Student: The target is the cyanophage baseplate Pam3 plug gp18 domain-containing protein from Pasteurellaceae, possibly just one domain of it: MTLKIYEVPVKNIPNQSLSVVVGGIGFDIELNTRLNEELYLSLKANGKSILNNRICRDRTPLISVEYLNVGNVNLAFFDTQGKQNPHYQALGTRYKLIFVER

The starting binder is an antibody Fv: VH: QVQLQESGPGLVKPSETLSLTCTVSGGSISDNYLSWIRQPPGKGLEWIGYIENPENTNYNPSLKSRVTISVDTAKNQFSLNLNSVTAADTAVYYCARERDKEKNGARLLLNLLVWGQGTPVTVSS VL: DIVMTQSPLSLPVTPGEPASMSCRSSQSLVDYFFIIFLDWYLQKPGQSPQLLIYLDSNRASGVSDRFSGSGSGTNFTLKISRVEAEDVGVYYCMQNYEGTLTFGPGTKVDIK

Co-folded model of the target and the binder:
Amino acid sequence: MTLKIYEVPVKNIPNQSLSVVVGGIGFDIELNTRLNEELYLSLKANGKSILNNRICRDRTPLISVEYLNVGNVNLAFFDTQGKQNPHYQALGTRYKLIFVER
Amino acid sequence: QVQLQESGPGLVKPSETLSLTCTVSGGSISDNYLSWIRQPPGKGLEWIGYIENPENTNYNPSLKSRVTISVDTAKNQFSLNLNSVTAADTAVYYCARERDKEKNGARLLLNLLVWGQGTPVTVSS
Amino acid sequence: DIVMTQSPLSLPVTPGEPASMSCRSSQSLVDYFFIIFLDWYLQKPGQSPQLLIYLDSNRASGVSDRFSGSGSGTNFTLKISRVEAEDVGVYYCMQNYEGTLTFGPGTKVDIK
């Protein structure tokens, strides 16, 4: 089994929606910034909602349980310059959204 | 097949700026991580920095005050400027890029760093 | 800053025999995904470095299955199951955990 890592190109704006294919699964991603400027993520896998408004923290897997069986796929934000939680102003540059497929 | 080739002067005087260019052929440099690495004579590898785009650069903290990496997508090239050089900057300089494989909304990161042949640079009076 | 060390610095080997070398980081290279941000590179004499192993245990495309990586947290091992003459060179580990890259000092492998 080969570990695969994908980068999702996200924009540096407070709210966005995008779609990617990882491991043969179509993911729909919604990013929302709340009033305290914390970033939240909602996720659909092949049209089925699997995350609803999950807070995004640095290097913290967003799918917390394996029973959803999304093909051994998980995702997290990574601060490429430190260990701070993602902020919308540097999404796609400093703060990257990464999928991991095992 | 992607190939990288470093070019620039092989001799630089102390206190001057070392300027190198890496030319990429057989593929585009857009949306790729582009790195410079150096190796002093008889010593190990030292990462200098990377650029993905002008807004996403990162540098080795020990060199950050002196280094600039830039990209010219029209020429399919990226460049290294290292200011105020001394004899300690004598090394073989390598450029490298990460190869991506897919473009379906996500970019697969294969850690298949493609390296140039290396160009020796001597800093000497 | 993450400090990388390697041992031994010089490793004489006999063709056909196994070989093993170690890499150590000053802090853990594992994140909450249980991904180990440690790569191995080989620089053969007179050549540019080439990627052998990425993320601790994954062989790069085209790399012989004689090479294997393993490790935990701060201690990592590269093994060659049967050494060949083409394996001569300097082996570097590299961390990519905190957005900067650090190479170890290298293990020089020579055929005896």

What is the site like?

Tutor: It combines strands, including target residues 2–7, 19–21 and 74–76, with loops around Thr60, Thr80 and Thr93. Numbering runs sequentially along each chain, not by an antibody scheme, and binder residues are marked heavy or light. Every structure and binding outcome here is computed, not measured. The starting Fv has no reliably placed binding mode.

Student: What happens with light p.Tyr54Asn and p.Leu55Ala?

Tutor: That candidate is predicted to bind more weakly than the start. The swaps shrink a framework aromatic and the neighbouring CDR-L2 leucine, but neither design docks convincingly, so contacts cannot explain the difference.

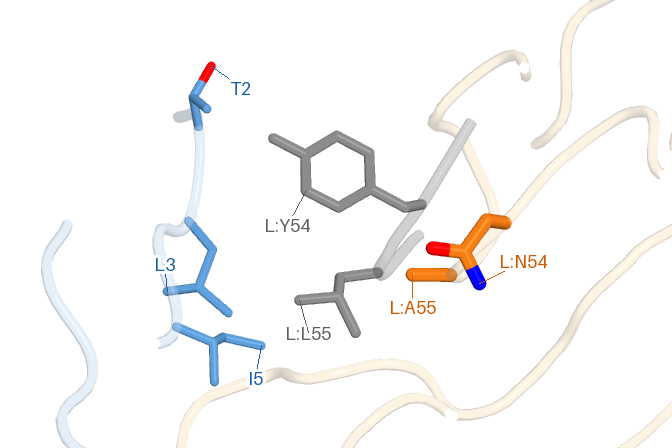
Light p.Tyr54Asn and p.Leu55Ala near target Thr2, Leu3 and Ile5, with old side chains gray, new ones orange and target residues blue. Each close-up shows one of several predicted models, with close polar atoms joined by dashes; the description keeps to bonds found in a majority of the models.

Student: And heavy p.Asn56Arg and p.Arg107Trp with light p.Leu55Met?

Tutor: Predicted binding is again weaker. CDR-H2 gains a positive charge, CDR-H3 trades one for an aromatic ring, and CDR-L2 gets a more flexible side chain. The placement remains uncertain, and we keep the start.

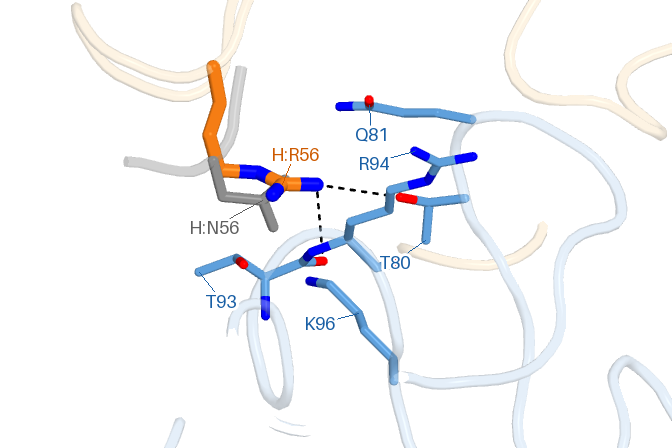
Heavy p.Asn56Arg with target Thr80, Gln81, Thr93, Arg94 and Lys96.

Student: What about light p.Tyr32Arg alone?

Tutor: It is predicted to bind more tightly and becomes the current lead. The Fv now adopts a defined position, with this CDR-L1 arginine hydrogen-bonding to target Thr60 and resting against Pro61. A long side chain ending in hydrogen-bond donors plausibly suits that loop.

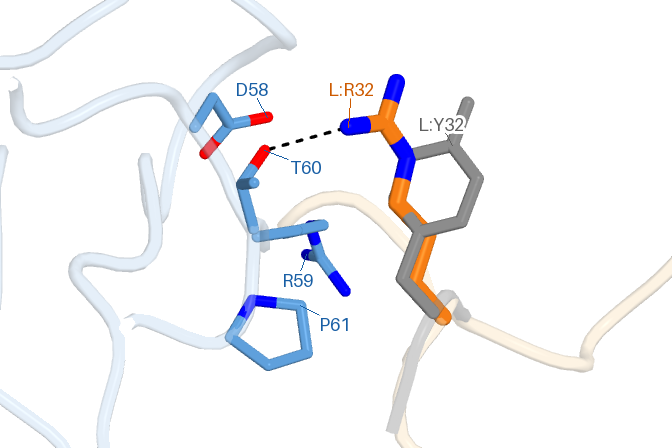
Light p.Tyr32Arg beside target Asp58, Arg59, Thr60 and Pro61.

Student: Suppose it takes light p.Arg32Glu and p.Glu98Asp.

Tutor: Binding is expected to weaken, and the defined position is lost. Light Arg32 holds target Thr60 in the current lead, while light Glu98 in CDR-L3 forms a salt bridge with target Lys83. One swap reverses a charge and the other shortens a side chain's reach, so either could matter.

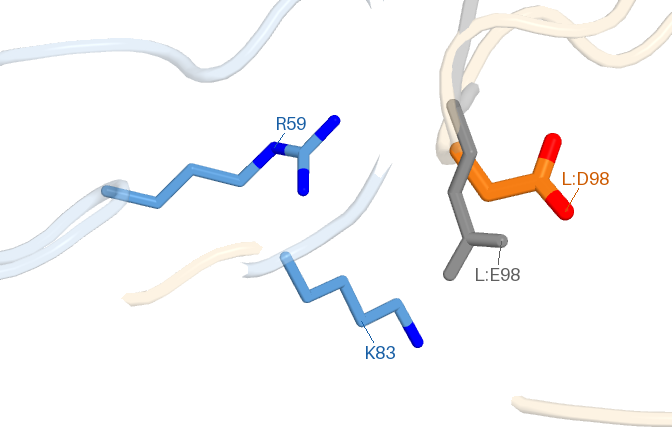
Light p.Glu98Asp with target Arg59 and Lys83.

Student: How do heavy p.Thr57Pro and light p.Asn58Leu fare?

Tutor: The pair is predicted to bind much more weakly, with no dependable docking. Heavy Thr57 in CDR-H2 uses its backbone to hydrogen-bond to target Gln81, whereas light Asn58 in CDR-L2 only grazes target Leu3. Proline lacks an amide hydrogen and restricts the backbone, which may disturb that bond, though the leucine could contribute too.

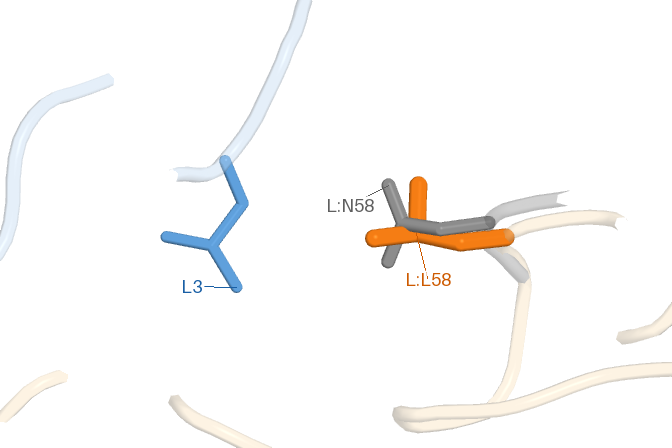
Light p.Asn58Leu beside target Leu3.

Student: What about heavy p.Thr57Lys with light p.Phe34Gly?

Tutor: Tighter binding is predicted, making this the current lead. The swapped residues explain little: heavy Lys57 only brushes target Gln81, and light position 34 in CDR-L1 skims target Arg102 either way. Elsewhere, heavy Gly105 gains a backbone-to-backbone hydrogen bond with target Glu7, although heavy Arg107 stops packing there, and light Arg32 settles against target Thr60. The loops may simply seat better.

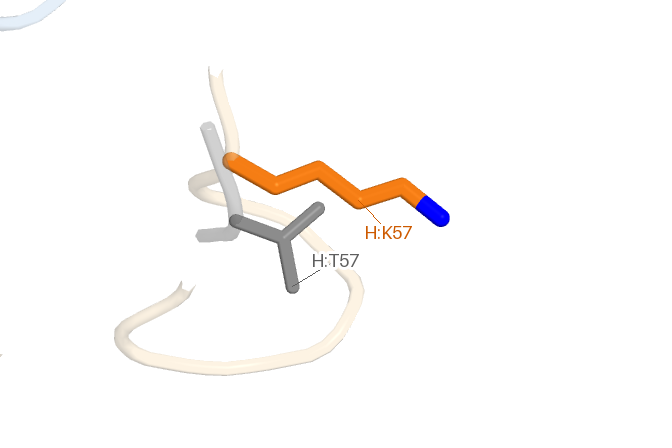
Heavy p.Thr57Lys, with no target residue close enough to be drawn.

Student: And heavy p.Lys57Thr with light p.Arg32Tyr?

Tutor: These reversions are predicted to bind far more weakly, and the placement becomes uncertain. They give up light Arg32's hold on target Thr60 and Pro61, along with heavy Lys57's marginal contact. Light Gly34, the only remaining change from the start, appears insufficient by itself.

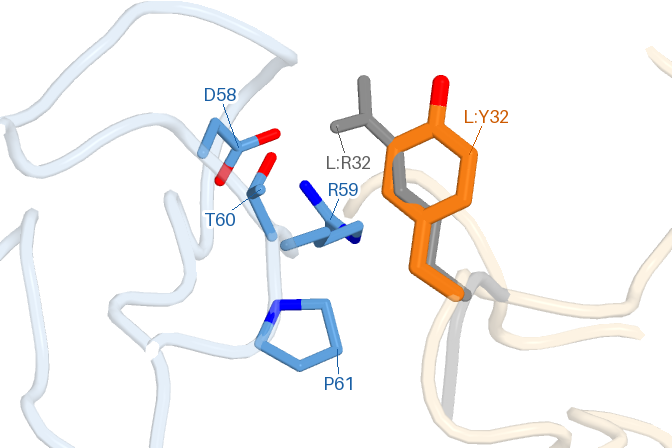
Light p.Arg32Tyr beside target Asp58, Arg59, Thr60 and Pro61.

Student: What comes of heavy p.Asn104Gly with light p.Phe33Leu and p.Phe37Trp?

Tutor: This candidate is predicted to bind more tightly, and all three swaps join the current lead. In CDR-L1, light Leu33 fills the same largely hydrophobic patch as phenylalanine: target Pro61, Asn74, Leu75, Ala76, Phe78 and Val100. Light Trp37 lies against target Ile5 and Phe78, where the smaller ring hardly reaches Phe78. Heavy position 104 in CDR-H3 loses contact with target Tyr6, and CDR-H2 trades some hydrogen bonds for packing. Extra nonpolar burial is a plausible cause, but no swap is isolated.

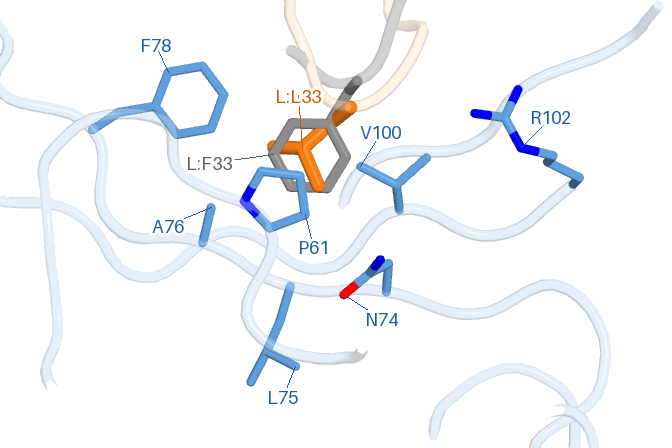
Light p.Phe33Leu among target Pro61, Asn74, Leu75, Ala76, Phe78, Val100 and Arg102.

Student: What if we add light p.Gly34Trp and p.Asn58Tyr?

Tutor: Predicted binding becomes much weaker. Light Trp34 gains a backbone hydrogen bond to target Arg102, and light Tyr58 packs against target Thr2 and Leu3. However, the bond that light Asn58 now makes to Leu3's backbone disappears, and CDR-H2 contacts shift. Two large rings may push the Fv out of its preferred seating.

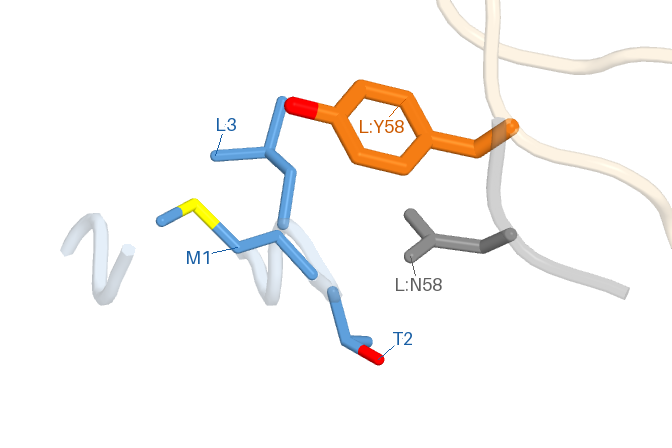
Light p.Asn58Tyr beside target Met1, Thr2 and Leu3.

Student: And heavy p.Tyr33Arg and p.Asn53Ser with light p.Ile35Glu?

Tutor: They too are predicted to bind much more weakly, with no settled placement. In the current lead, light Ile35 in CDR-L1 sits against target Ile5 and Val100, where burying a charge would probably be costly. Heavy Tyr33 in CDR-H1 lies near target Lys96, which might repel arginine, and serine may not reach the target Thr93 backbone as heavy Asn53 does.

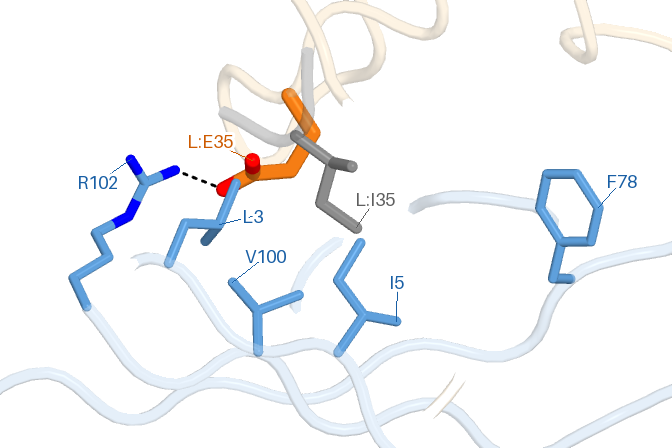
Light p.Ile35Glu with target Leu3, Ile5, Phe78, Val100 and Arg102.

Student: How about heavy p.Asn53Asp and light p.Arg32Asn?

Tutor: A large loss of binding is predicted. Heavy Asp53 in CDR-H2 lacks asparagine's side-chain donor and loses the hydrogen bond to target Thr93's backbone. The shorter light Asn32 loses the bond to target Thr60 and merely grazes that loop. Loosening two separate anchors probably outweighs the contacts gained elsewhere.

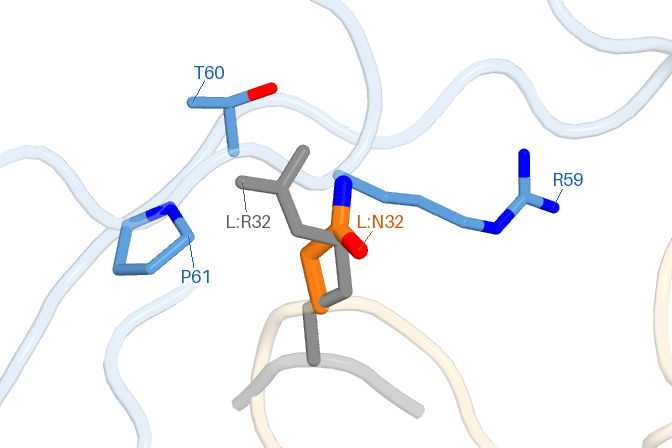
Light p.Arg32Asn beside target Arg59, Thr60 and Pro61.

Student: What do heavy p.Tyr50Gln and light p.Asn58Val do?

Tutor: The candidate is predicted to bind far more weakly. Heavy position 50 in CDR-H2 loses its faint contact with target Thr80 and Gln81. Light Val58 has no side-chain group to hydrogen-bond to target Leu3, and it stops packing against Thr2. Leucine, tyrosine and valine here all accompany large losses, which suggests the amide matters, though each comes with another swap.

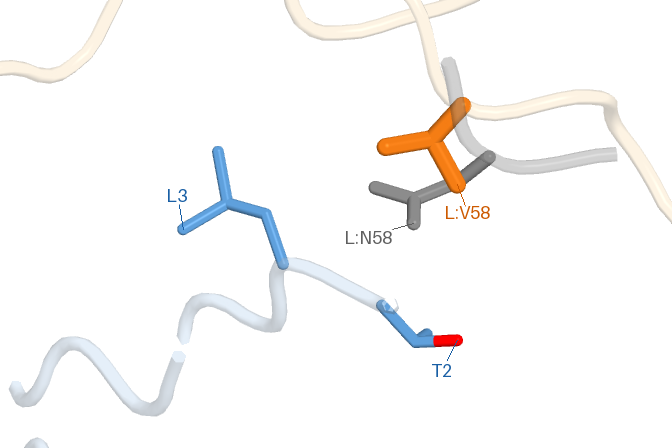
Light p.Asn58Val beside target Thr2 and Leu3.

Student: And light p.Glu98Asp on its own?

Tutor: Predicted binding is essentially unchanged, so the current lead stays. The shorter acid loses the salt bridge with target Lys83, which therefore seems to contribute little. That points toward light Glu32 as the problem in the earlier pairing, although the background differs.

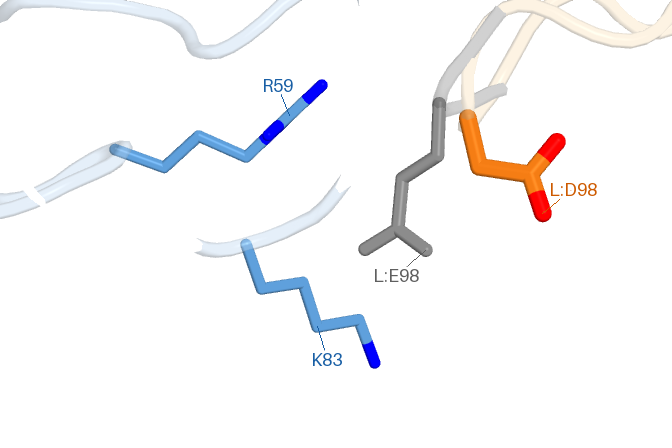
Light p.Glu98Asp with target Arg59 and Lys83.

Student: What about light p.Ile35Val?

Tutor: It is predicted to bind about equally well and is not adopted. Valine keeps the contacts with target Ile5 and Val100 and also meets Leu3. This nonpolar spot appears to accept either branched side chain.

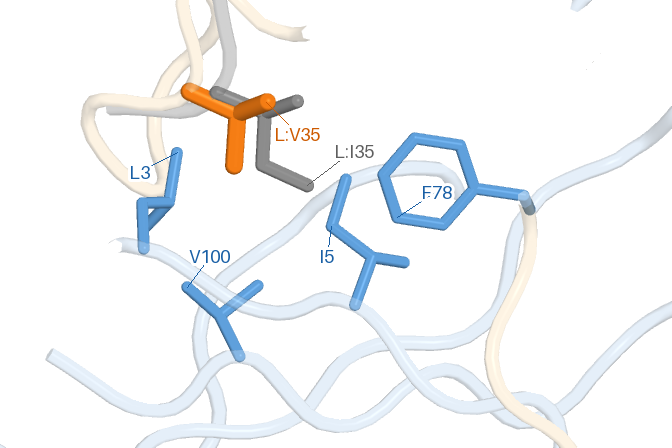
Light p.Ile35Val with target Leu3, Ile5, Phe78 and Val100.

Student: How do heavy p.Lys101Glu and p.Asn111Gly fare?

Tutor: Together they are predicted to bind more tightly, giving a new current lead. Neither CDR-H3 position holds a consistent target contact before or after, so the effect is probably indirect, perhaps through loop shape or charge. Heavy Tyr33 now packs against and hydrogen-bonds to target Glu7, although heavy Lys103 moves near the like-charged target Lys4.

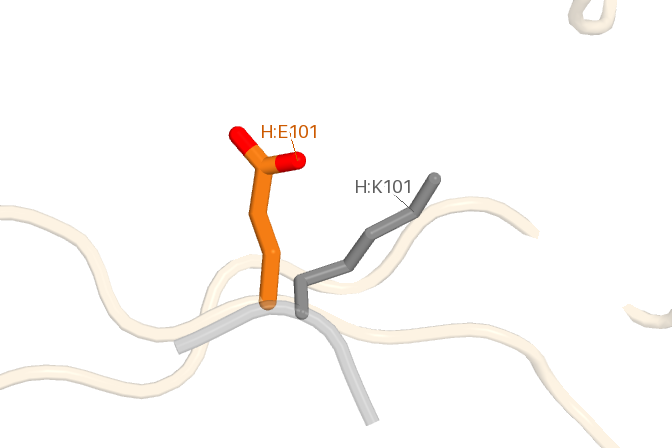
Heavy p.Lys101Glu, with no target residue near enough to be drawn.

Student: And heavy p.Tyr33Phe with p.Asn53Gln?

Tutor: The prediction is weaker binding. Without a hydroxyl, heavy Phe33 loses the bond to target Glu7 and lies against Lys96 instead. Heavy Gln53 keeps an amide but loses the bond to target Thr93, perhaps because the extra carbon misplaces it. Either loss could account for the result.

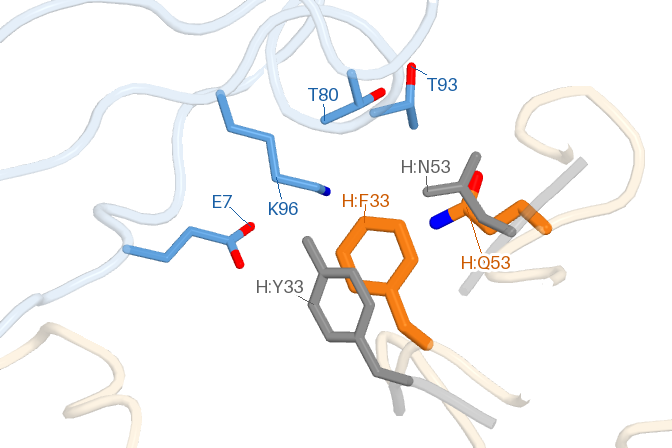
Heavy p.Tyr33Phe and p.Asn53Gln with target Glu7, Thr80, Thr93 and Lys96.

Student: What about heavy p.Glu52Asp and p.Asn53Asp with light p.Arg32Asn?

Tutor: This candidate is predicted to bind more weakly. Heavy Asp52 in CDR-H2 keeps the salt bridge with target Lys96 and no longer crowds the like-charged Glu7. But heavy Asp53 again lacks the bond to target Thr93, and light Asn32 bonds to target Arg59's backbone instead of Thr60. The drop is milder than before with those two swaps, but the different background prevents crediting heavy Asp52.

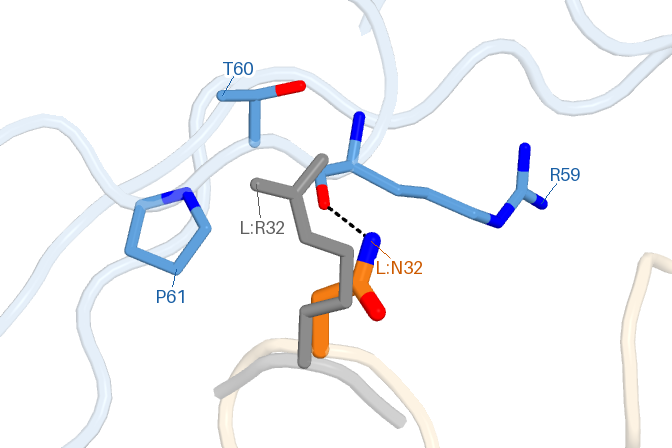
Light p.Arg32Asn with target Arg59, Thr60 and Pro61.

Student: And heavy p.Leu108Lys with light p.Arg32Tyr?

Tutor: Weaker binding is expected. Heavy Lys108 in CDR-H3 packs against target Lys4 and Tyr6 as leucine does, but brings a positive charge beside Lys4. Light Tyr32 leaves target Thr60 and Pro61 for Arg59, Ala76 and Phe78, while light Leu33 loses Phe78. Repulsion and the lost hydrogen bond may both contribute.

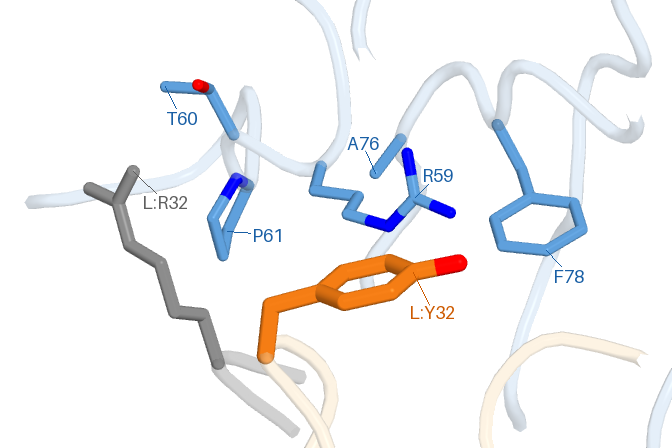
Light p.Arg32Tyr with target Arg59, Thr60, Pro61, Ala76 and Phe78.

Student: Which design comes out best overall?

Tutor: The current lead, carrying heavy p.Thr57Lys, p.Lys101Glu, p.Asn104Gly and p.Asn111Gly, and light p.Tyr32Arg, p.Phe33Leu, p.Phe34Gly and p.Phe37Trp. It is predicted to bind much more tightly than the start, with a confidently modelled interface. Its sequence is: VH: QVQLQESGPGLVKPSETLSLTCTVSGGSISDNYLSWIRQPPGKGLEWIGYIENPENKNYNPSLKSRVTISVDTAKNQFSLNLNSVTAADTAVYYCARERDEEKGGARLLLGLLVWGQGTPVTVSS VL: DIVMTQSPLSLPVTPGEPASMSCRSSQSLVDRLGIIWLDWYLQKPGQSPQLLIYLDSNRASGVSDRFSGSGSGTNFTLKISRVEAEDVGVYYCMQNYEGTLTFGPGTKVDIK

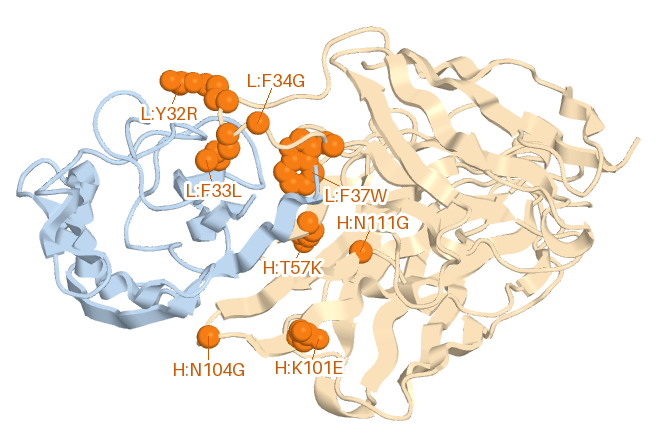
The whole final complex, with the target pale blue, the binder pale orange and side chains that differ from the start as orange spheres.

Student: So what does this target want from a binder?

Tutor: The predictions favor nonpolar packing surrounded by well-placed hydrogen bonds. Light Leu33, Ile35 or Val35, and Trp37 cover the hydrophobic surface around target Ile5, Phe78 and Val100. CDR-H3 makes backbone-to-backbone bonds, from heavy Leu109, Arg107 and Gly104 to target Ile5, Glu7 and Val21 respectively, with an uncharged heavy Leu108 beside target Lys4.

Among polar side chains, they favor light Arg32 at target Thr60, the amides of light Asn58 and heavy Asn53 at the target Leu3 and Thr93 backbones, heavy Tyr33's hydroxyl at target Glu7, and an acid at heavy 52 facing target Lys96. The salt bridge from light Glu98 looks dispensable.

They disfavor removing those hydrogen-bonding groups, a charge at light 35 or heavy 108, proline at heavy 57, and bulky rings at light 34 and 58. Most of these inferences come from combined swaps, so they are firmer as a pattern than for any single residue.